# Mutations in a two-helix minibinder against a Deinococcus CHRD domain-containing protein

The target, a CHRD domain-containing protein from Deinococcus (possibly one domain of it): MNRLTLSTLAGLALTFTACGQLQMTTNYSVNLTGGTSGVALGTGQANLTLTGHTLTVLGTFNNLTTAATAAHLYGPGETESAASVSLALTIDQVTNGARSGRISGTFTLTDQQIAWLNNRQMYVDLHAGTTRISGVVERLLQ

The starting minibinder, 65 residues long: SAMELLQSWLQYMAKKEEMVEEAEGNPEGLAKSDEFFAKHGPEQLANFAEYMRRKREQEAAEAAQ

Predicted complex (target, then binder):
Amino acid sequence: MNRLTLSTLAGLALTFTACGQLQMTTNYSVNLTGGTSGVALGTGQANLTLTGHTLTVLGTFNNLTTAATAAHLYGPGETESAASVSLALTIDQVTNGARSGRISGTFTLTDQQIAWLNNRQMYVDLHAGTTRISGVVERLLQ
Amino acid sequence: SAMELLQSWLQYMAKKEEMVEEAEGNPEGLAKSDEFFAKHGPEQLANFAEYMRRKREQEAAEAAQ
């Protein structure tokens, strides 16, 4: 069995082959930055996959200015305090004093929350001390 | 094309996530994921930003038809 090149890409192809089966899969990505601070506060990225009403979130972050403390998927409203829903993400696999690591979560969404996802009304943030990085969840072309 | 930008971004994300998973909490393995970000991350962030810009242009054009 040869484990080269195309075998490594098979994992990515598996995520797309599911959309031809019994359920449609919708894909999203989010890029977390400090807004006008750009990448100076660190970066984070996540993919979100919706099948039926189940949303799976998996992402990583790097080079935060201090230890990561909390992460959320929230909306509508650009601030978590204004949001109608806030879903806590798990932070683990940390290194560099928790300035780098992984975020993840699995959630059952309502139809309204799915509509918010599809209308750019959901956000992800990641807090590190007094700073945060954030971004709007973008539905990917498919 | 926009699809090529997206596929590049998704391949990058999948590889980075795989490195973190394979590390299984090992500090040396997680440091490799950090180095992978340092090497490829800025370019891939730019690829995703350009994909989003093109996607918004396409959506605007379709809405204006």
């Amino acid at each position: 069995m040869n484990r080269l090149t195309l075998s490594t890409l098979a994992g990515l192809a598996l995520t797309f082959t599911a959309c031809g089966q019994l359920q449609m899969t919708t894909n999203y990505s989010v890029n977390l930055t400090g807004g006008t601070s750009g990448v100076a506060l660190g970066t984070g990225q996540a993919n979100l996959t919706l099948t039926g009403h189940t949303l799976t979130v998996l992402g990583t972050f790097n080079n935060l200015t201090t230890a990561a403390t909390a992460a959320h998927l929230y909306g509508p409203g650009e601030t978590e305090s204004a949001a109608s829903v806030s879903l806590a993400l798990t932070i683990d696999q940390v290194t560099n004093g928790a300035r780098s690591g992984r975020i993840s979560g699995t959630f059952t969404l309502t139809d309204q929350q799915i509509a918010w996802l599809n209308n750019r009304q959901m956000y992800v943030d990641l807090h590190a001390g007094t700073t945060r990085i954030s971004g709007v969840v973008e539905r990917l072309l498919q | 094309s926009a699809m090529e930008l997206l596929q590049s971004w998704l391949q990058y994300m999948a590889k980075k996530e795989e490195m973190v998973e394979e590390a299984e909490g090992n500090p040396e393995g997680l440091a490799k994921s950090d180095e992978f970000f340092a090497k490829h991350g800025p370019e891939q962030l730019a690829n995703f930003a350009e994909y989003m810009r093109r996607k918004r242009e396409q959506e605007a054009a379709e809405a204006a038809q």

The site was a stretch of the target's β-strands, rich in polar residues such as Ser29, Asn31, Thr43, Gln45, Thr60 and Asn62. Target loops added Gln93, Thr95, Arg120 and the C-terminal segment from Glu138 to Gln142. The binder met this surface with two helices joined by a loop. Every structure and every effect on binding described here was computed, and none was measured.

## Step 1: E17F

E17F was predicted to diminish binding sharply. Glu17, in the binder's first helix, had rested against target Leu58, so a hydrophobic ring might have seemed a natural partner. Yet the variant could not be placed reliably on the target. The rigid ring may have been too bulky, or the carboxylate may have mattered in a way the contacts did not reveal.

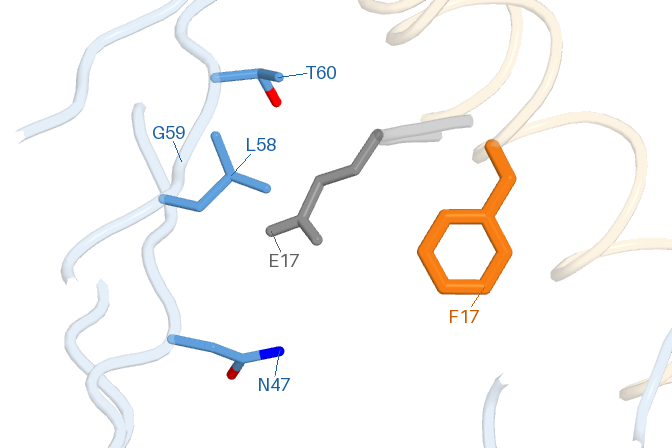
E17F laid onto the earlier design's pose, with the old side chain in gray, the new one in orange, and target Asn47, Leu58 and Thr60 in blue. The close-ups each come from a single predicted structure, whose polar contacts are dashed; a bond that most other predictions lack is treated as absent in the text.

## Step 2: L45R

L45R outperformed the starting design in silico and became the running best. Leu45, in the binder's second helix, had packed against target Thr43 and Gln45. Arginine kept the Thr43 contact and reached target Asn31, adding packing and a backbone hydrogen bond there. A long side chain with a polar tip probably suited this polar patch better than leucine. The gain came even though binder Lys16 lost its hydrogen bond to target Asn62.

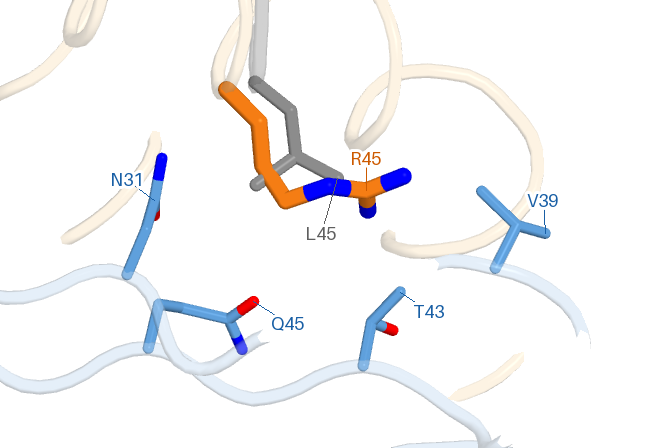
L45R beside target Asn31, Val39, Thr43 and Gln45.

## Step 3: K16L

K16L scored far below the running best. Lys16, in the binder's first helix, had lain against target Thr60 and hydrogen-bonded to it. Leucine offered hydrocarbon without a donor, and no dependable binding mode emerged, suggesting that the amine was important.

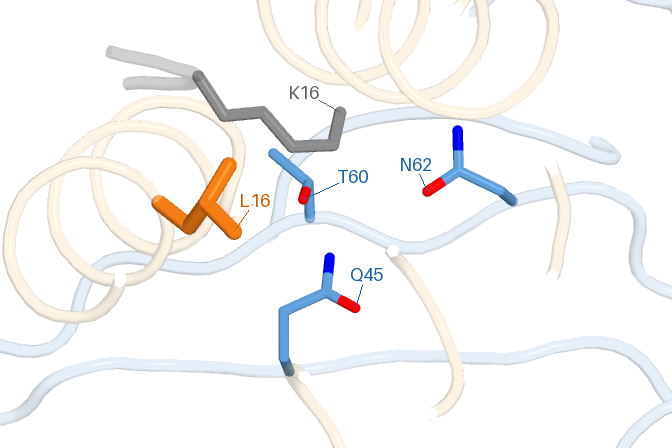
K16L superimposed on the earlier design's pose, near target Gln45, Thr60 and Asn62.

## Step 4: M52K

With M52K, predicted binding was greatly reduced. Met52, in the binder's second helix, had leaned on target Glu138, with which lysine could in principle have paired. Instead the binder's placement became uncertain. One possibility is that another positive charge was unwelcome in a region already holding binder Lys55 and Arg56 and target Arg139.

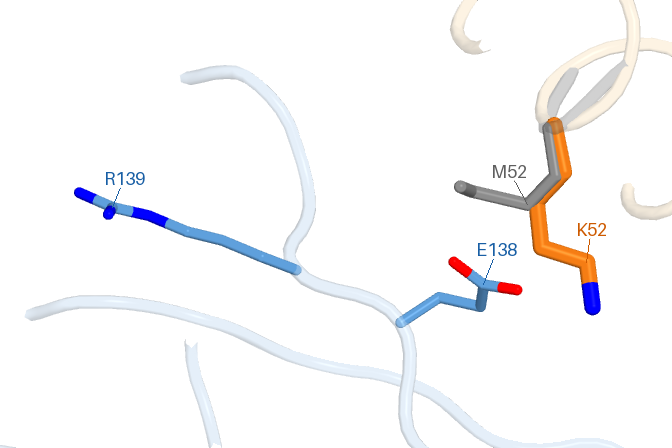
M52K laid onto the earlier design's pose, with target Glu138 and Arg139.

## Step 5: R56N

The R56N variant was predicted to bind much more weakly. Arg56, late in the binder's second helix, had formed a salt bridge with target Glu138 while sitting near the like charge of target Arg120. Asparagine removed the charge behind both effects and gave no trustworthy complex. The attraction, or arginine's reach, apparently outweighed any repulsion.

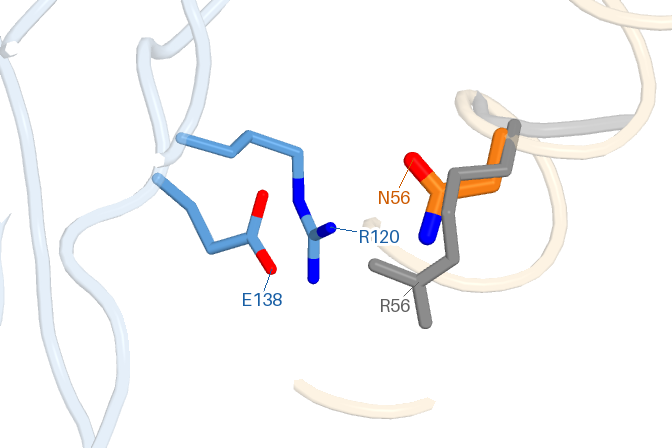
R56N overlaid on the earlier design's pose, beside target Arg120 and Glu138.

## Step 6: E24Q

E24Q underperformed the running best in silico by a wide margin. Glu24, in the binder's loop, had only grazed target Gln93, yet replacing its acid with an amide left the binding mode unresolved. The contacts did not explain so large an effect.

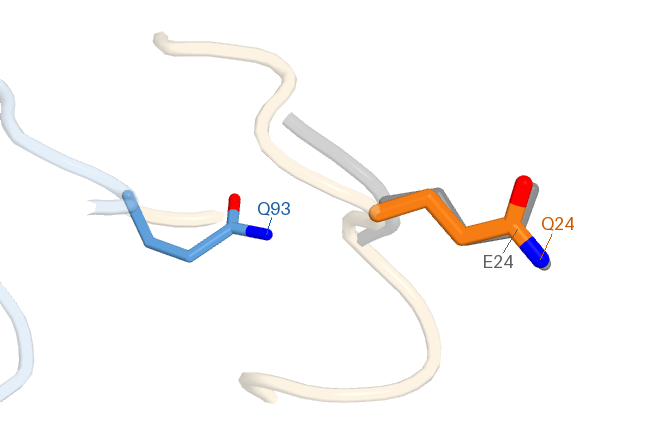
E24Q laid onto the earlier design's pose, next to target Gln93.

## Step 7: W9F

W9F was predicted to diminish binding severely. Trp9, in the binder's first helix, had covered target Ser29 and Gln45 and hydrogen-bonded to Ser29. Phenylalanine was still aromatic, but it was smaller and lacked the indole NH, and the variant found no convincing position. Either loss could have been responsible.

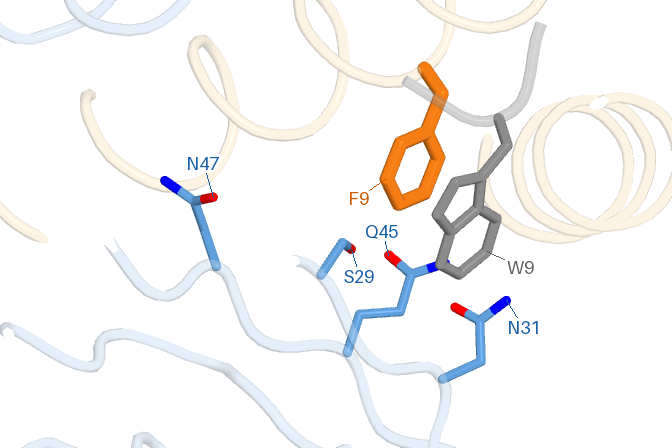
W9F among target Ser29, Asn31, Gln45 and Asn47.

## Step 8: L10V

L10V scored far below the running best. Binder Leu10 had made only glancing contact with target Ser29, Asn47 and Leu140, but with valine the complex could not be modelled with confidence. Those light contacts explained little. The β-branched valine, a poorer helix former, may have unsettled the first helix next to binder Trp9.

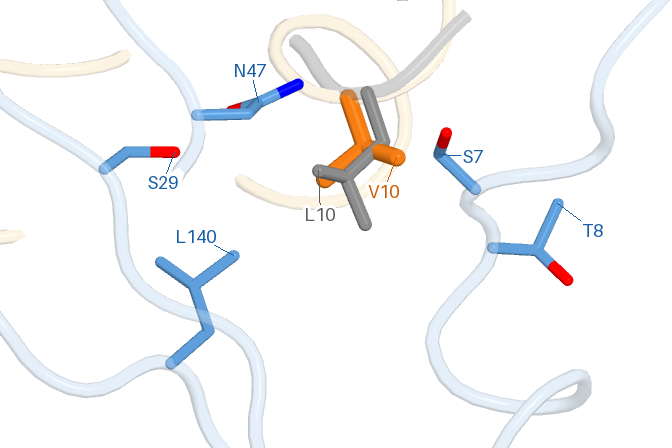
L10V with target Ser7, Thr8, Ser29, Asn47 and Leu140.

## Step 9: F37S

F37S was predicted to boost binding, and it joined L45R in the running best. Phe37, in the binder's second helix, had lain across target Thr43, Gln45 and Asn62. Serine touched only Asn62, but hydrogen-bonded to it, and binder Lys16 regained its own bond to that residue. Binder Phe48 meanwhile lost contact with target Val30 and Leu140. The ring had perhaps covered polar groups without satisfying them, whereas a small hydroxyl could serve as a partner.

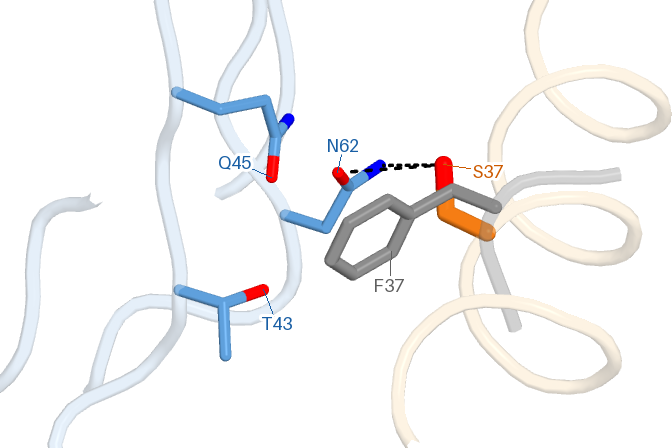
F37S facing target Thr43, Gln45 and Asn62.

## Step 10: R56V

Predicted binding was greatly reduced by R56V relative to the new running best. The salt bridge from binder Arg56 to target Glu138 disappeared, and valine made no persistent contact with the target. Together with the asparagine result, this suggested that a short neutral side chain was inadequate here, whether polar or hydrophobic.

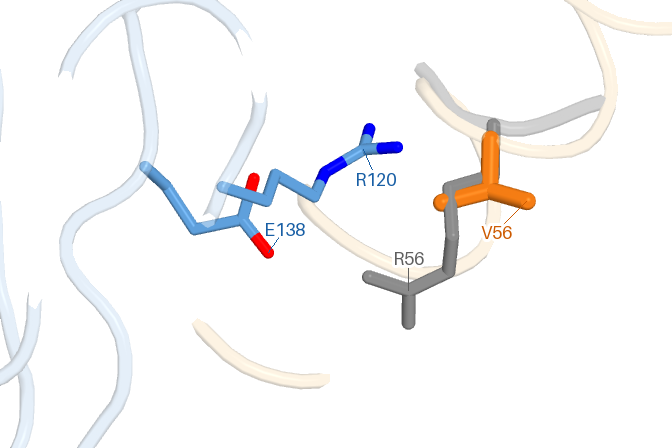
R56V near target Arg120 and Glu138.

## Step 11: K16L

K16L, now made alongside binder Ser37, again underperformed heavily in silico. In this background binder Lys16 had packed against target Gln45 and Thr60 and hydrogen-bonded to Thr60 and Asn62. Leucine could supply neither bond, and the binder's position was once more uncertain, strengthening the case for a donor over these strands.

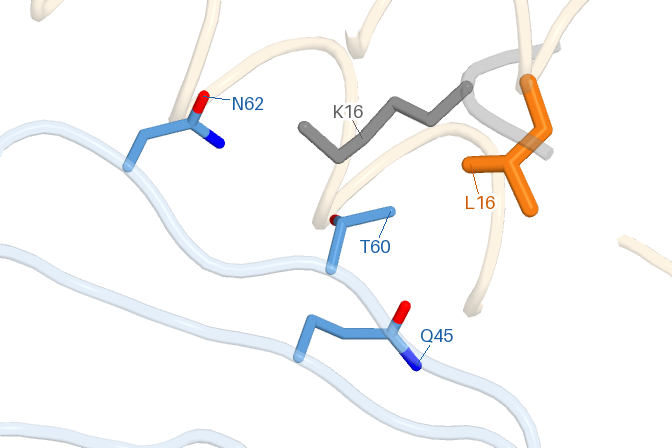
K16L with target Gln45, Thr60 and Asn62.

## Step 12: K55I

The K55I variant was predicted to bind more weakly than the running best. Lys55, in the binder's second helix, had hydrogen-bonded to the backbone of target Arg139 and packed against Leu141, though it lay near the positive target Arg120. Isoleucine merely brushed Leu141. Binder Met3 picked up a contact with target Gln142, but binder Tyr51 lost its packing on Leu141 and binder Lys16 its bond to target Asn62. Lysine's length and amine seemed worth the nearby like charge.

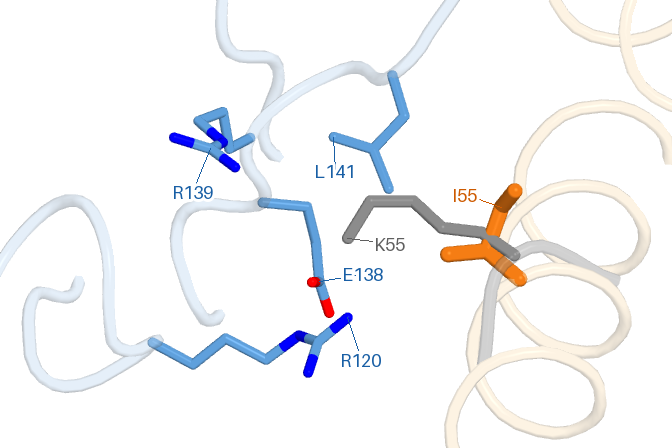
K55I among target Arg120, Glu138, Arg139 and Leu141.

## Step 13: R45V

R45V scored far below the running best. Binder Arg45 had stretched over target Asn31 and Thr43, and the valine variant had no reliable placement. Valine was probably too short to span that patch, and its branching may also have strained the helix.

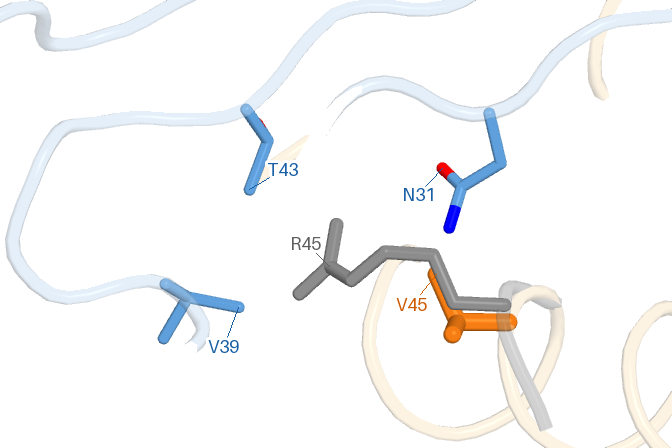
R45V superimposed on the earlier design's pose, with target Asn31, Val39 and Thr43.

## Step 14: L6K

L6K was predicted to diminish binding drastically. Leu6, early in the binder's first helix, had met target Leu140, a purely hydrophobic pairing in a largely polar site. With lysine, no credible complex was obtained, plausibly because a charged group made a poor neighbour for that leucine.

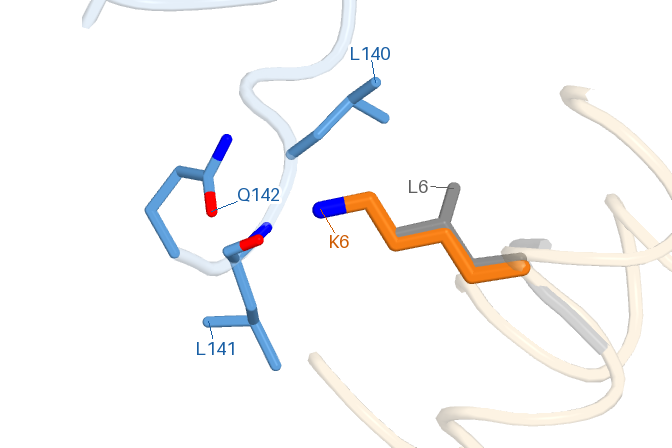
L6K laid onto the earlier design's pose, beside target Leu140, Leu141 and Gln142.

## Step 15: M52N

With M52N, predicted binding was improved, and the mutation was carried forward with L45R and F37S. Asparagine packed against target Glu138 as methionine had, so the differences lay elsewhere. Binder Lys55 gained a salt bridge to Glu138, binder Lys16 a hydrogen bond to target Gln45, and binder Phe48 a contact with target Val30. Packing was lost between binder Arg45 and target Thr43, and between binder Tyr51 and target Leu141. A compact, neutral amide may have let Lys55 reach Glu138 without adding the extra charge that M52K brought.

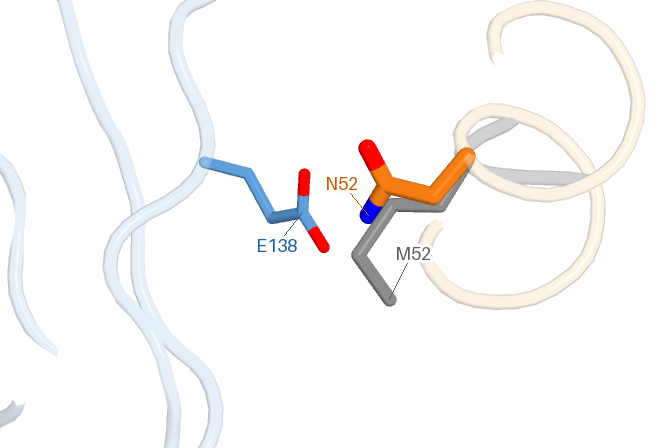
M52N against target Glu138.

## Step 16: R45Q

R45Q underperformed the running best in silico and was not kept. Like binder Arg45, glutamine packed against target Asn31, and it also hydrogen-bonded there. Binder Trp9 gained packing on target Ser29, while binder Lys16 lost its bond to the target's Gln45. This exchange did not clearly account for the decline, although arginine's greater length or its charge may have mattered.

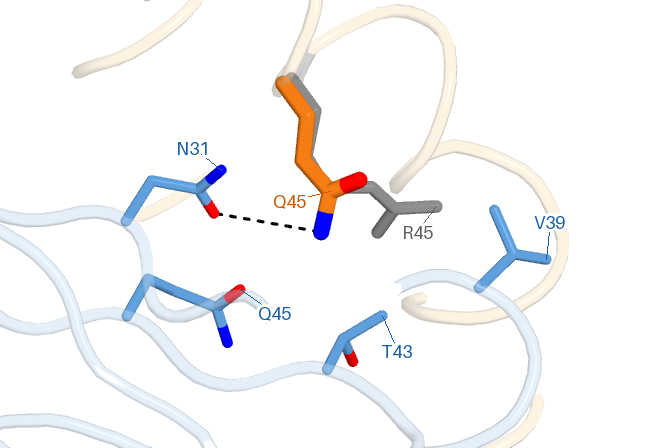
The binder's R45Q mutation with target Asn31, Val39, Thr43 and Gln45.

## The resulting design: F37S/L45R/M52N

The best design overall carried F37S/L45R/M52N: SAMELLQSWLQYMAKKEEMVEEAEGNPEGLAKSDEFSAKHGPEQRANFAEYNRRKREQEAAEAAQ

It scored far above the start, and its interface was modelled with confidence. All three mutations lay in the second helix, and each replaced a hydrophobic side chain with a polar or charged one.

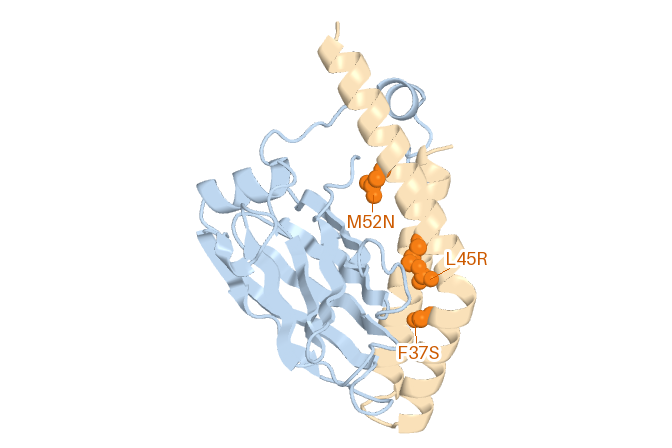
The whole final complex, with the target in pale blue, the binder in pale orange and the F37S/L45R/M52N side chains as orange spheres.

## What this target wanted from a binder

Over the target's strands, the predictions favored side chains with polar groups. These were binder Trp9 bonding to target Ser29, binder Lys16 to target Gln45 and Thr60, a small serine at binder position 37 facing target Asn62, and a long arginine at position 45 lying on target Asn31. Binder Met13, Val20, Gly25, Leu30, Asp34, Phe48 and Tyr51 also made contacts but were never varied.

At the target's C-terminal segment, the predictions favored binder Leu6 against target Leu140, and a neutral Asn52 with Lys55 on the binder around target Glu138. Binder Arg56 was preferred to shorter residues, although its salt bridge was absent from the final model.

The predictions argued against hydrophobic replacements at binder positions 16, 17, 55 and 56, lysine at 6 or 52, and the smaller side chains tried at 9, 10 and 45. They also favored keeping binder Glu24, which, like Leu10, showed that a residue with little contact was not necessarily free to change.